# Fitting a minibinder to calpain small subunit 1

How does a small protein cover an oily patch while accommodating the charges around it? This site on calpain small subunit 1 poses that problem: its helices present aromatic and aliphatic side chains, bordered by lysines, arginines, glutamates and amides.

Target sequence: MGAAWPSEAAAQYNPEPPPPRTHYSNIEANESEEVRQFRRLFAQLAGEDMEVSATELMNILNKVVTRHPDLKTDGFGIDTCRSMVAVMDSDTTGKLGFEEFKYLWNNIKKWQAIYKRFDIDCSGTIGSSELPGAFEAAGVAGGNVMGLGVGLSSSGFHLNEHLYNMIIRRYSDEEGNMDFDNFISCLVRLDAMFRAFKSLDKDGTGQIQVNIQEWLQLTMYS

Starting binder, 65 residues: DEKEFKALKKELLRALKRAKKRGASISEVEKIFEAFLKRISNKKDRKAVREAYFVFILDNYSDFF

Structure prediction before any mutation:
Amino acid sequence: MGAAWPSEAAAQYNPEPPPPRTHYSNIEANESEEVRQFRRLFAQLAGEDMEVSATELMNILNKVVTRHPDLKTDGFGIDTCRSMVAVMDSDTTGKLGFEEFKYLWNNIKKWQAIYKRFDIDCSGTIGSSELPGAFEAAGVAGGNVMGLGVGLSSSGFHLNEHLYNMIIRRYSDEEGNMDFDNFISCLVRLDAMFRAFKSLDKDGTGQIQVNIQEWLQLTMYS
Amino acid sequence: DEKEFKALKKELLRALKRAKKRGASISEVEKIFEAFLKRISNKKDRKAVREAYFVFILDNYSDFF
Repeated sequence: MGAAWPSEAAAQYNPEPPPPRTHYSNIEANESEEVRQFRRLFAQLAGEDMEVSATELMNILNKVVTRHPDLKTDGFGIDTCRSMVAVMDSDTTGKLGFEEFKYLWNNIKKWQAIYKRFDIDCSGTIGSSELPGAFEAAGVAGGNVMGLGVGLSSSGFHLNEHLYNMIIRRYSDEEGNMDFDNFISCLVRLDAMFRAFKSLDKDGTGQIQVNIQEWLQLTMYS
Repeated sequence: DEKEFKALKKELLRALKRAKKRGASISEVEKIFEAFLKRISNKKDRKAVREAYFVFILDNYSDFF
């Protein structure tokens, strides 16, 4: 159990990568005492609105991540954390509640373990030749039901070579090496975008219809 | 007093790490944290100590999530 590495049509399209809203009451009924204590601590830290800002998220994550020197990273930047908040912010408050934070943290822990596994030369980064395997493993941990495909295959999608190269160019340095914060940033955004697409693709056709305002809301708040 | 606060925060983190090594439960470390929090009246410093404790819990006790 994993972890590691949370128009009117446009308004109705808000990605909800965290669990469904009805889970909120069910979660409290089923959660362990440890999670209950952690939720209360989160609430005390977050203050009256019970949410943390992108800046607070950045400070928390960086204080944890920098205690792991085997991960090459200068830490998460504020723009990265704003993107993480945007893709996880199901109610558009501009901040993260506990359930979104818990989902994000579990994924970071899960993807951190994958990152360490695929950093074969222990350089602290993942080279371009190692990334396809790492993405495949991340998809298995992120809800892939089985098979040789990456976890994105649970959505019926495999990265073609063109898209893969665009992702590498966006998230890797000029030599094709991806450090930890960029690896996590990439996966958080990719996971959130696929979850948003799946929520709009109710018939499972692999195609969605959006107008330009809906498209801009989806892409600009990410 | 910034120097004093830094010393208090360091003392707290050391006590928490020692408790973790002993196999302390999250309830036990919470008691340690609350005892240290009572020693701090400054609102800003209390918030900083809560943040440090939250980071400690994430790093050491989040496997139960």

All structures here are computed, and every change in binding is a prediction rather than a measurement. Each round alters the parent, meaning the best design so far. The binder meets the target mainly through helix 3, with help from helix 2.

## Along helix 3

What happens when the binder's Ser62, late in helix 3, changes to Asp? The design ranks about the same, and the parent stays. Serine hydrogen-bonds to the target's Trp105, whereas aspartate only grazes Lys109. The binder's Tyr61 gains contacts with target Trp105 and Asn106, which may offset the loss.

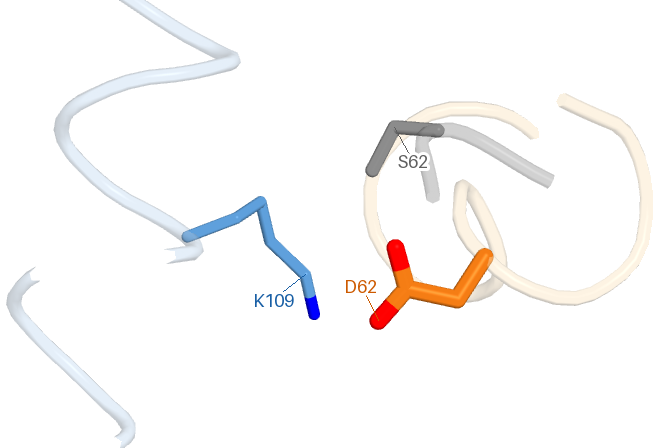
Ser62 to Asp near target Lys109, with the old side chain gray, the new one orange and target residues blue. Only one of the repeated predictions is pictured each time, with dashes for its possible hydrogen bonds; the discussion ignores those that don't recur across predictions.

How does Arg50 to Thr, earlier in the same helix, fare? It outperforms the parent in silico and is carried forward. Arginine rests against the target's Gln44; threonine keeps that contact and adds Leu45. A compact side chain with a methyl group plausibly suits this nonpolar edge better than a long, charged one.

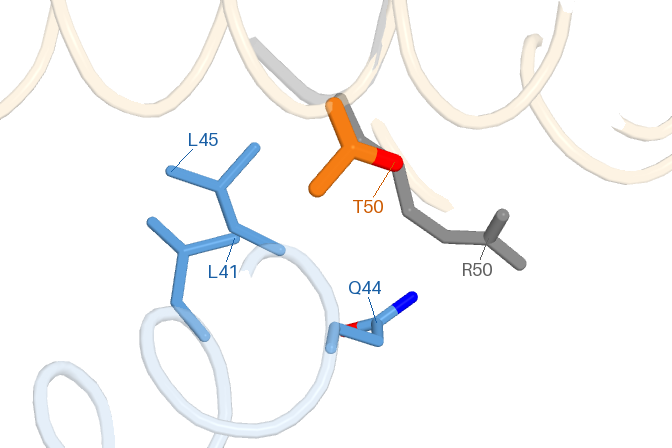
Arg50 to Thr, with target Leu41, Gln44 and Leu45.

What about Phe54 to Ile together with Ser62 to Gln, both in helix 3? The pair is predicted to bind far worse. Phe54 nestles among the target's Phe38, Leu41, Phe42, Leu45, Ile60 and Phe101, while isoleucine reaches only Leu41, Gln44 and Leu45. Gln62 stays against target Lys109 but loses serine's contacts with Trp105. The missing ring is a likely cause, though this round cannot separate the substitutions.

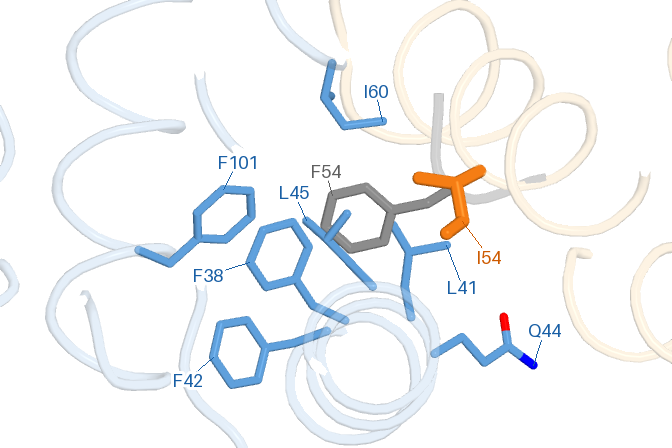
Phe54 to Ile, with target residues including Phe38, Phe42, Leu45 and Phe101.

## Helix 2 and the middle of helix 3

What follows from Ser27 to His in helix 2, combined with Ile57 to Leu in helix 3? The modelled interaction gets much stronger, making this the new parent. Position 27 trades a hydrogen bond to the target's Gln37 for contact with Glu33. Leu57 keeps isoleucine's contact with target Phe38 but leaves Leu41. The binder also shifts, bringing its Lys47 against Leu45 and its Tyr53 into a hydrogen bond with Gln37. The gain may come from this reseating, and neither substitution can be credited alone.

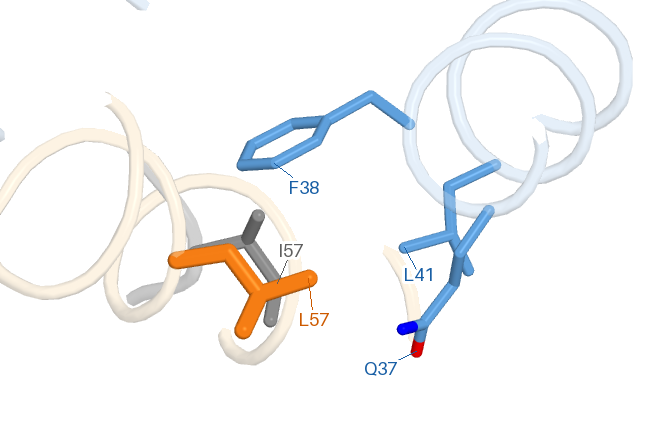
Ile57 to Leu, with target Gln37, Phe38 and Leu41.

How does the design respond to Phe54 to Ser? It ranks far lower. The ring's nonpolar contacts give way to a hydrogen bond with the target's Gln44, and the binder docks differently. A small hydroxyl side chain presumably cannot fill the oily pocket.

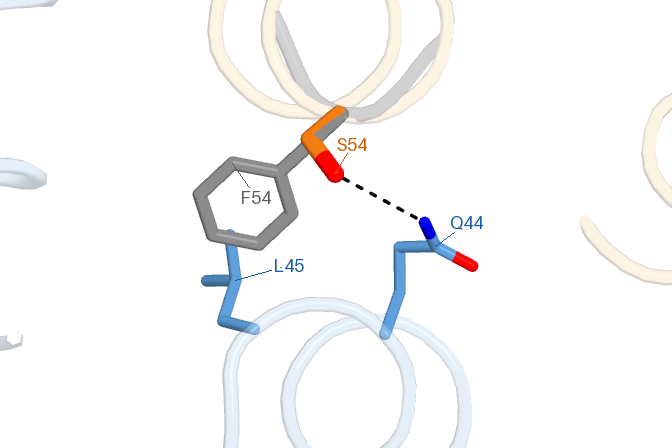
Phe54 to Ser, with target Gln44 and Leu45.

And Phe54 to Ile on its own? The calculation strongly disfavors it. No reliable arrangement of the complex emerges, so there are no new contacts to interpret. On this parent, the substitution is damaging without any change at position 62.

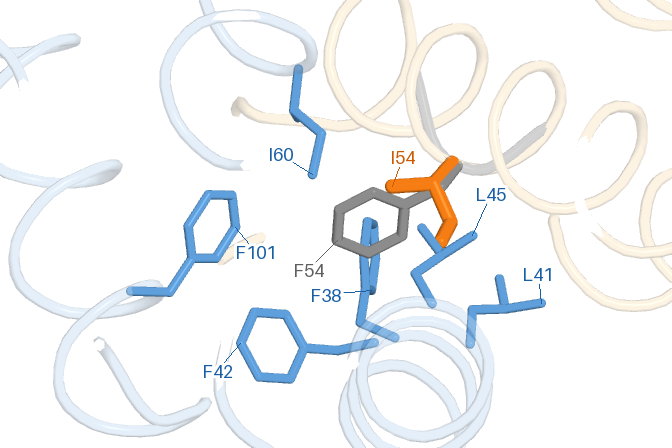
Phe54 to Ile, overlaid on the parent's complex, with target residues including Phe38, Phe42 and Phe101.

What does Phe54 to Leu do? It underperforms by a wide margin in silico. Leucine still touches the target's Phe38, Leu41 and Leu45 but misses Phe42, Ile60 and Phe101, and new salt bridges elsewhere do not compensate. With serine and isoleucine, this suggests that the pocket needs the reach and flat shape of a ring as well as hydrophobicity.

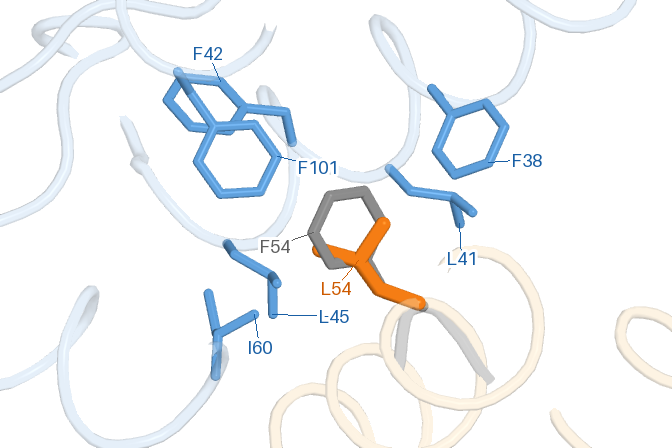
Phe54 to Leu, with target Phe38, Leu41, Phe42, Leu45, Ile60 and Phe101.

## The later turns of helix 3

Does Asp59 to Glu make a difference? Predicted binding is essentially unchanged, and the parent is kept. Both acids lie against the target's Val64, but the longer glutamate exchanges a hydrogen bond to His68 for a salt bridge with Arg67. The two polar partners appear to be worth about the same.

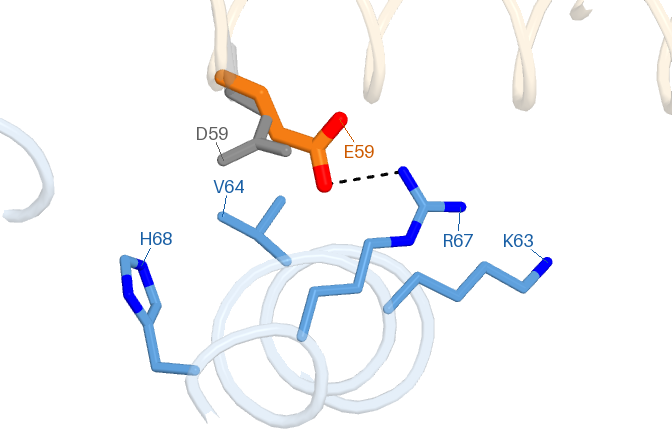
Asp59 to Glu, with target Lys63, Val64, Arg67 and His68.

How do Leu58 to Ile and Ser62 to Thr work together? The modelled interaction gets much weaker. Leu58 touches the target's Phe38, Val64, Phe101 and Trp105; isoleucine retains only Val64 and Trp105. Thr62 makes no lasting contact, forfeiting serine's hydrogen bonds to Trp105 and Lys109, and the binder shifts. Both newcomers branch close to the backbone, which may fit poorly in this stretch of helix, but their separate effects are unknown.

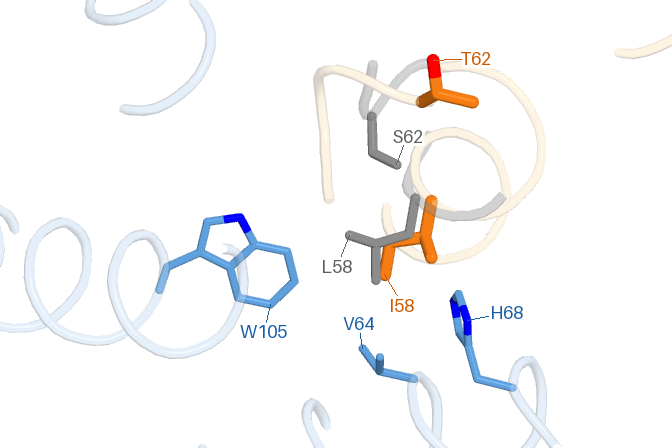
Leu58 to Ile and Ser62 to Thr, with target Val64, His68 and Trp105.

Where does Val55 to Ser leave the design? It ranks far below the parent. Valine sits against the target's Lys63 and Val64, while serine merely brushes Lys63 and Arg67. The binder moves, and its Lys47 and Glu51 come away from target Leu45. Valine's methyl groups probably help hold the helix in place.

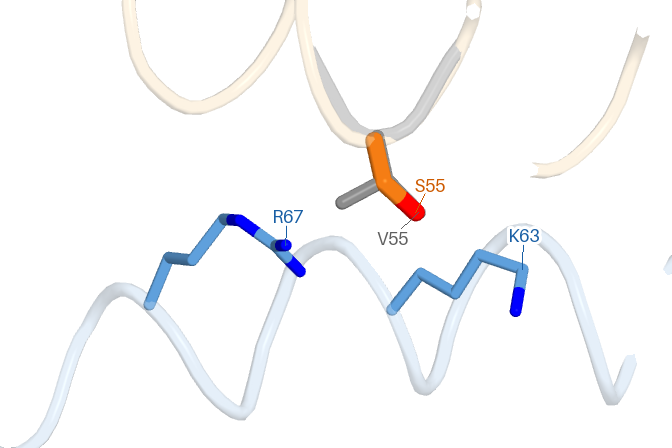
Val55 to Ser, with target Lys63 and Arg67.

What comes of Tyr61 to Asn? The variant is predicted to bind much worse. Tyrosine only skims the target's Phe38, and asparagine gains a hydrogen bond to Lys109. However, the binder shifts, and its Ser62 loses hydrogen bonds to Trp105 and Lys109. The ring may support the binder's own shape, a role that its light target contact would not reveal.

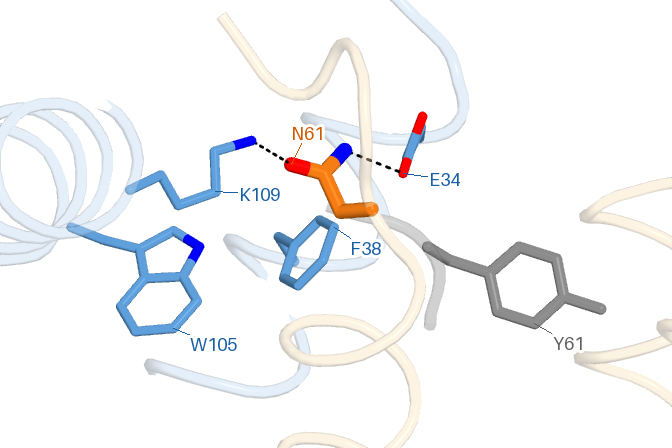
Tyr61 to Asn, with target Glu34, Phe38, Trp105 and Lys109.

What is the effect of Leu57 to Arg? It is heavily disfavored by the calculation. Arginine still touches the target's Phe38, but the binder's Tyr53 loses its hold on Gln37. The contacts explain this only partly; a long, charged side chain may be costly beside the nonpolar patch.

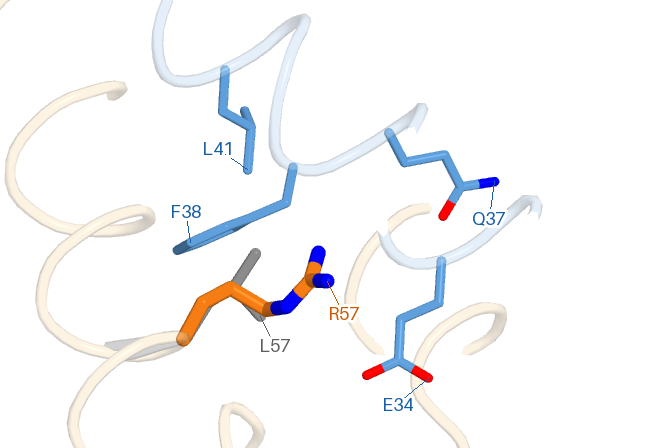
Leu57 to Arg, with target Glu34, Gln37, Phe38 and Leu41.

## The binder's C-terminal end

How does Phe65 to Leu, at the last residue of the chain, compare? It ranks higher and becomes the parent. Phenylalanine touches the target's Phe38, Phe98, Lys102, Trp105 and Asn106. Leucine keeps Phe38 and Lys102, adds Val35, and makes a backbone hydrogen bond to Asn106. The binder's Ser62 now rests against Trp105, and its Asp63 pairs with Lys109. The smaller side chain may let the whole tail settle more comfortably.

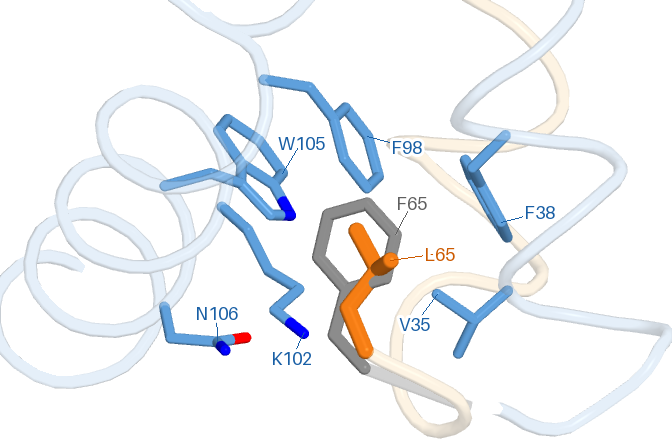
Phe65 to Leu, with target Val35, Phe38, Phe98, Lys102, Trp105 and Asn106.

Does Asp63 to Gln, near the end of helix 3, change the ranking? The variant comes out roughly level, so the parent remains. The salt bridge to the target's Lys109 gives way to faint contacts with that lysine and the target's N-terminus. The charge pair seems to contribute little, as is common when water competes for both partners.

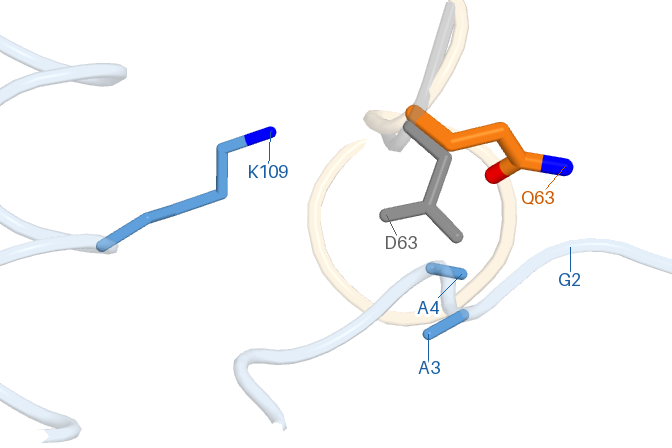
Asp63 to Gln, with target Gly2, Ala3, Ala4 and Lys109.

What about the neighboring Phe64 to Trp? It underperforms the parent in silico. Either ring lies against the target's Glu34, but with tryptophan the binder's Ile26 loses Phe38 and its His27 loses Glu34, including a hydrogen bond. The larger ring may crowd helix 2 away from the surface.

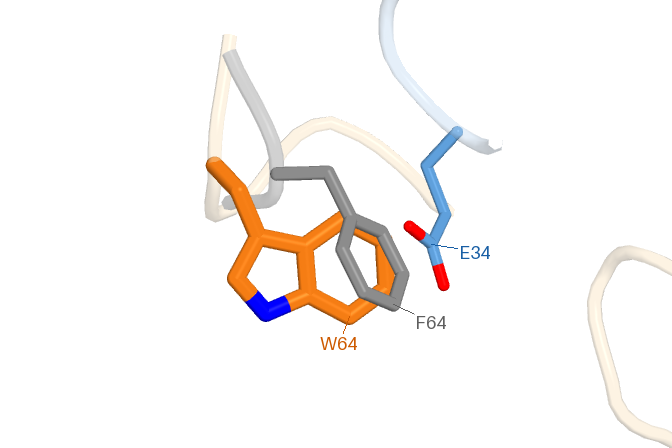
Phe64 to Trp, with target Glu34.

## The target-facing side of helix 3

What happens with Leu58 to Phe? The modelled interaction weakens sharply. The ring keeps the target's Val64 and Trp105 but leaves Phe38 and Phe101 for Ile108, Lys109 and Gln112. The binder's Ile26 and His27 lose contacts too. Phenylalanine seems unable to occupy leucine's space; isoleucine, in its paired substitution, also missed Phe38 and Phe101.

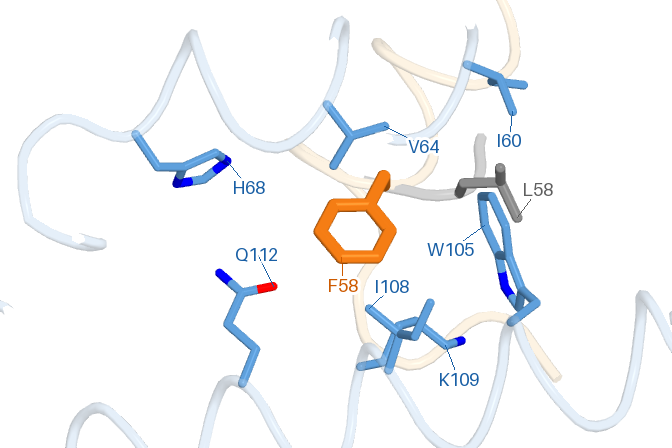
Leu58 to Phe, with target residues including Val64, Trp105, Ile108, Lys109 and Gln112.

How does Glu51 to Asp turn out? It ranks far lower. Glutamate lies against the target's Leu45, hydrogen-bonds to Asn59 and forms a salt bridge with Lys63. With aspartate, no dependable placement of the binder is found. Since the charge is unchanged, the cause may be shorter reach or aspartate's weaker preference for helices.

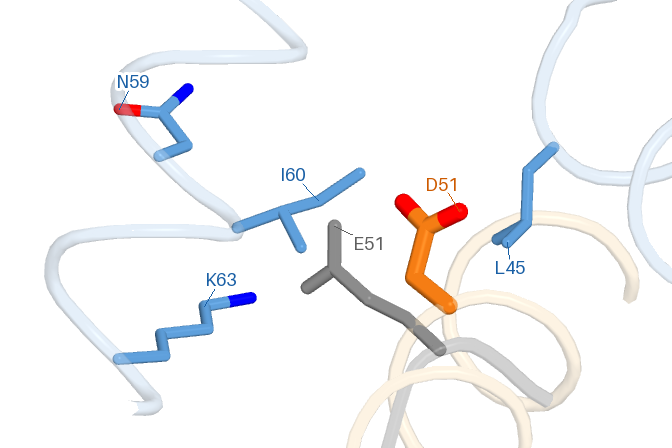
Glu51 to Asp, with target Leu45, Asn59, Ile60 and Lys63.

## What this target wants from a binder

The best design carries Ser27 to His, Arg50 to Thr, Ile57 to Leu and Phe65 to Leu. It ranks far above the start, with a confidently predicted interface.

Final binder: DEKEFKALKKELLRALKRAKKRGASIHEVEKIFEAFLKRISNKKDRKAVTEAYFVFLLDNYSDFL

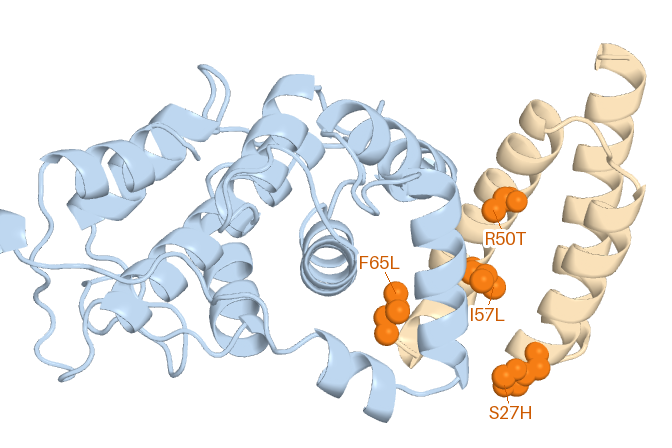
The final complex, with the target pale blue, the binder pale orange and side chains that differ from the start as orange spheres.

The predictions favor a closely fitted nonpolar core on the binder: Phe54 in the pocket lined by the target's Phe38, Phe42 and Phe101, Leu58 between target Phe38 and Trp105, and Val55 against target Val64. Around it they prefer a compact Thr50, a full-length Glu51, an aromatic Tyr61 and a terminal Leu65. His27 and Leu57 are favored as a pair.

The calculation is more tolerant at the polar rim, accepting Asp or Glu at binder position 59, Asp or Gln at 63 and, on the starting design, Ser or Asp at 62. It disfavors smaller side chains at 54, serine at 55, arginine at 57, asparagine at 61, a shortened acid at 51, and extra bulk at 58 or 64.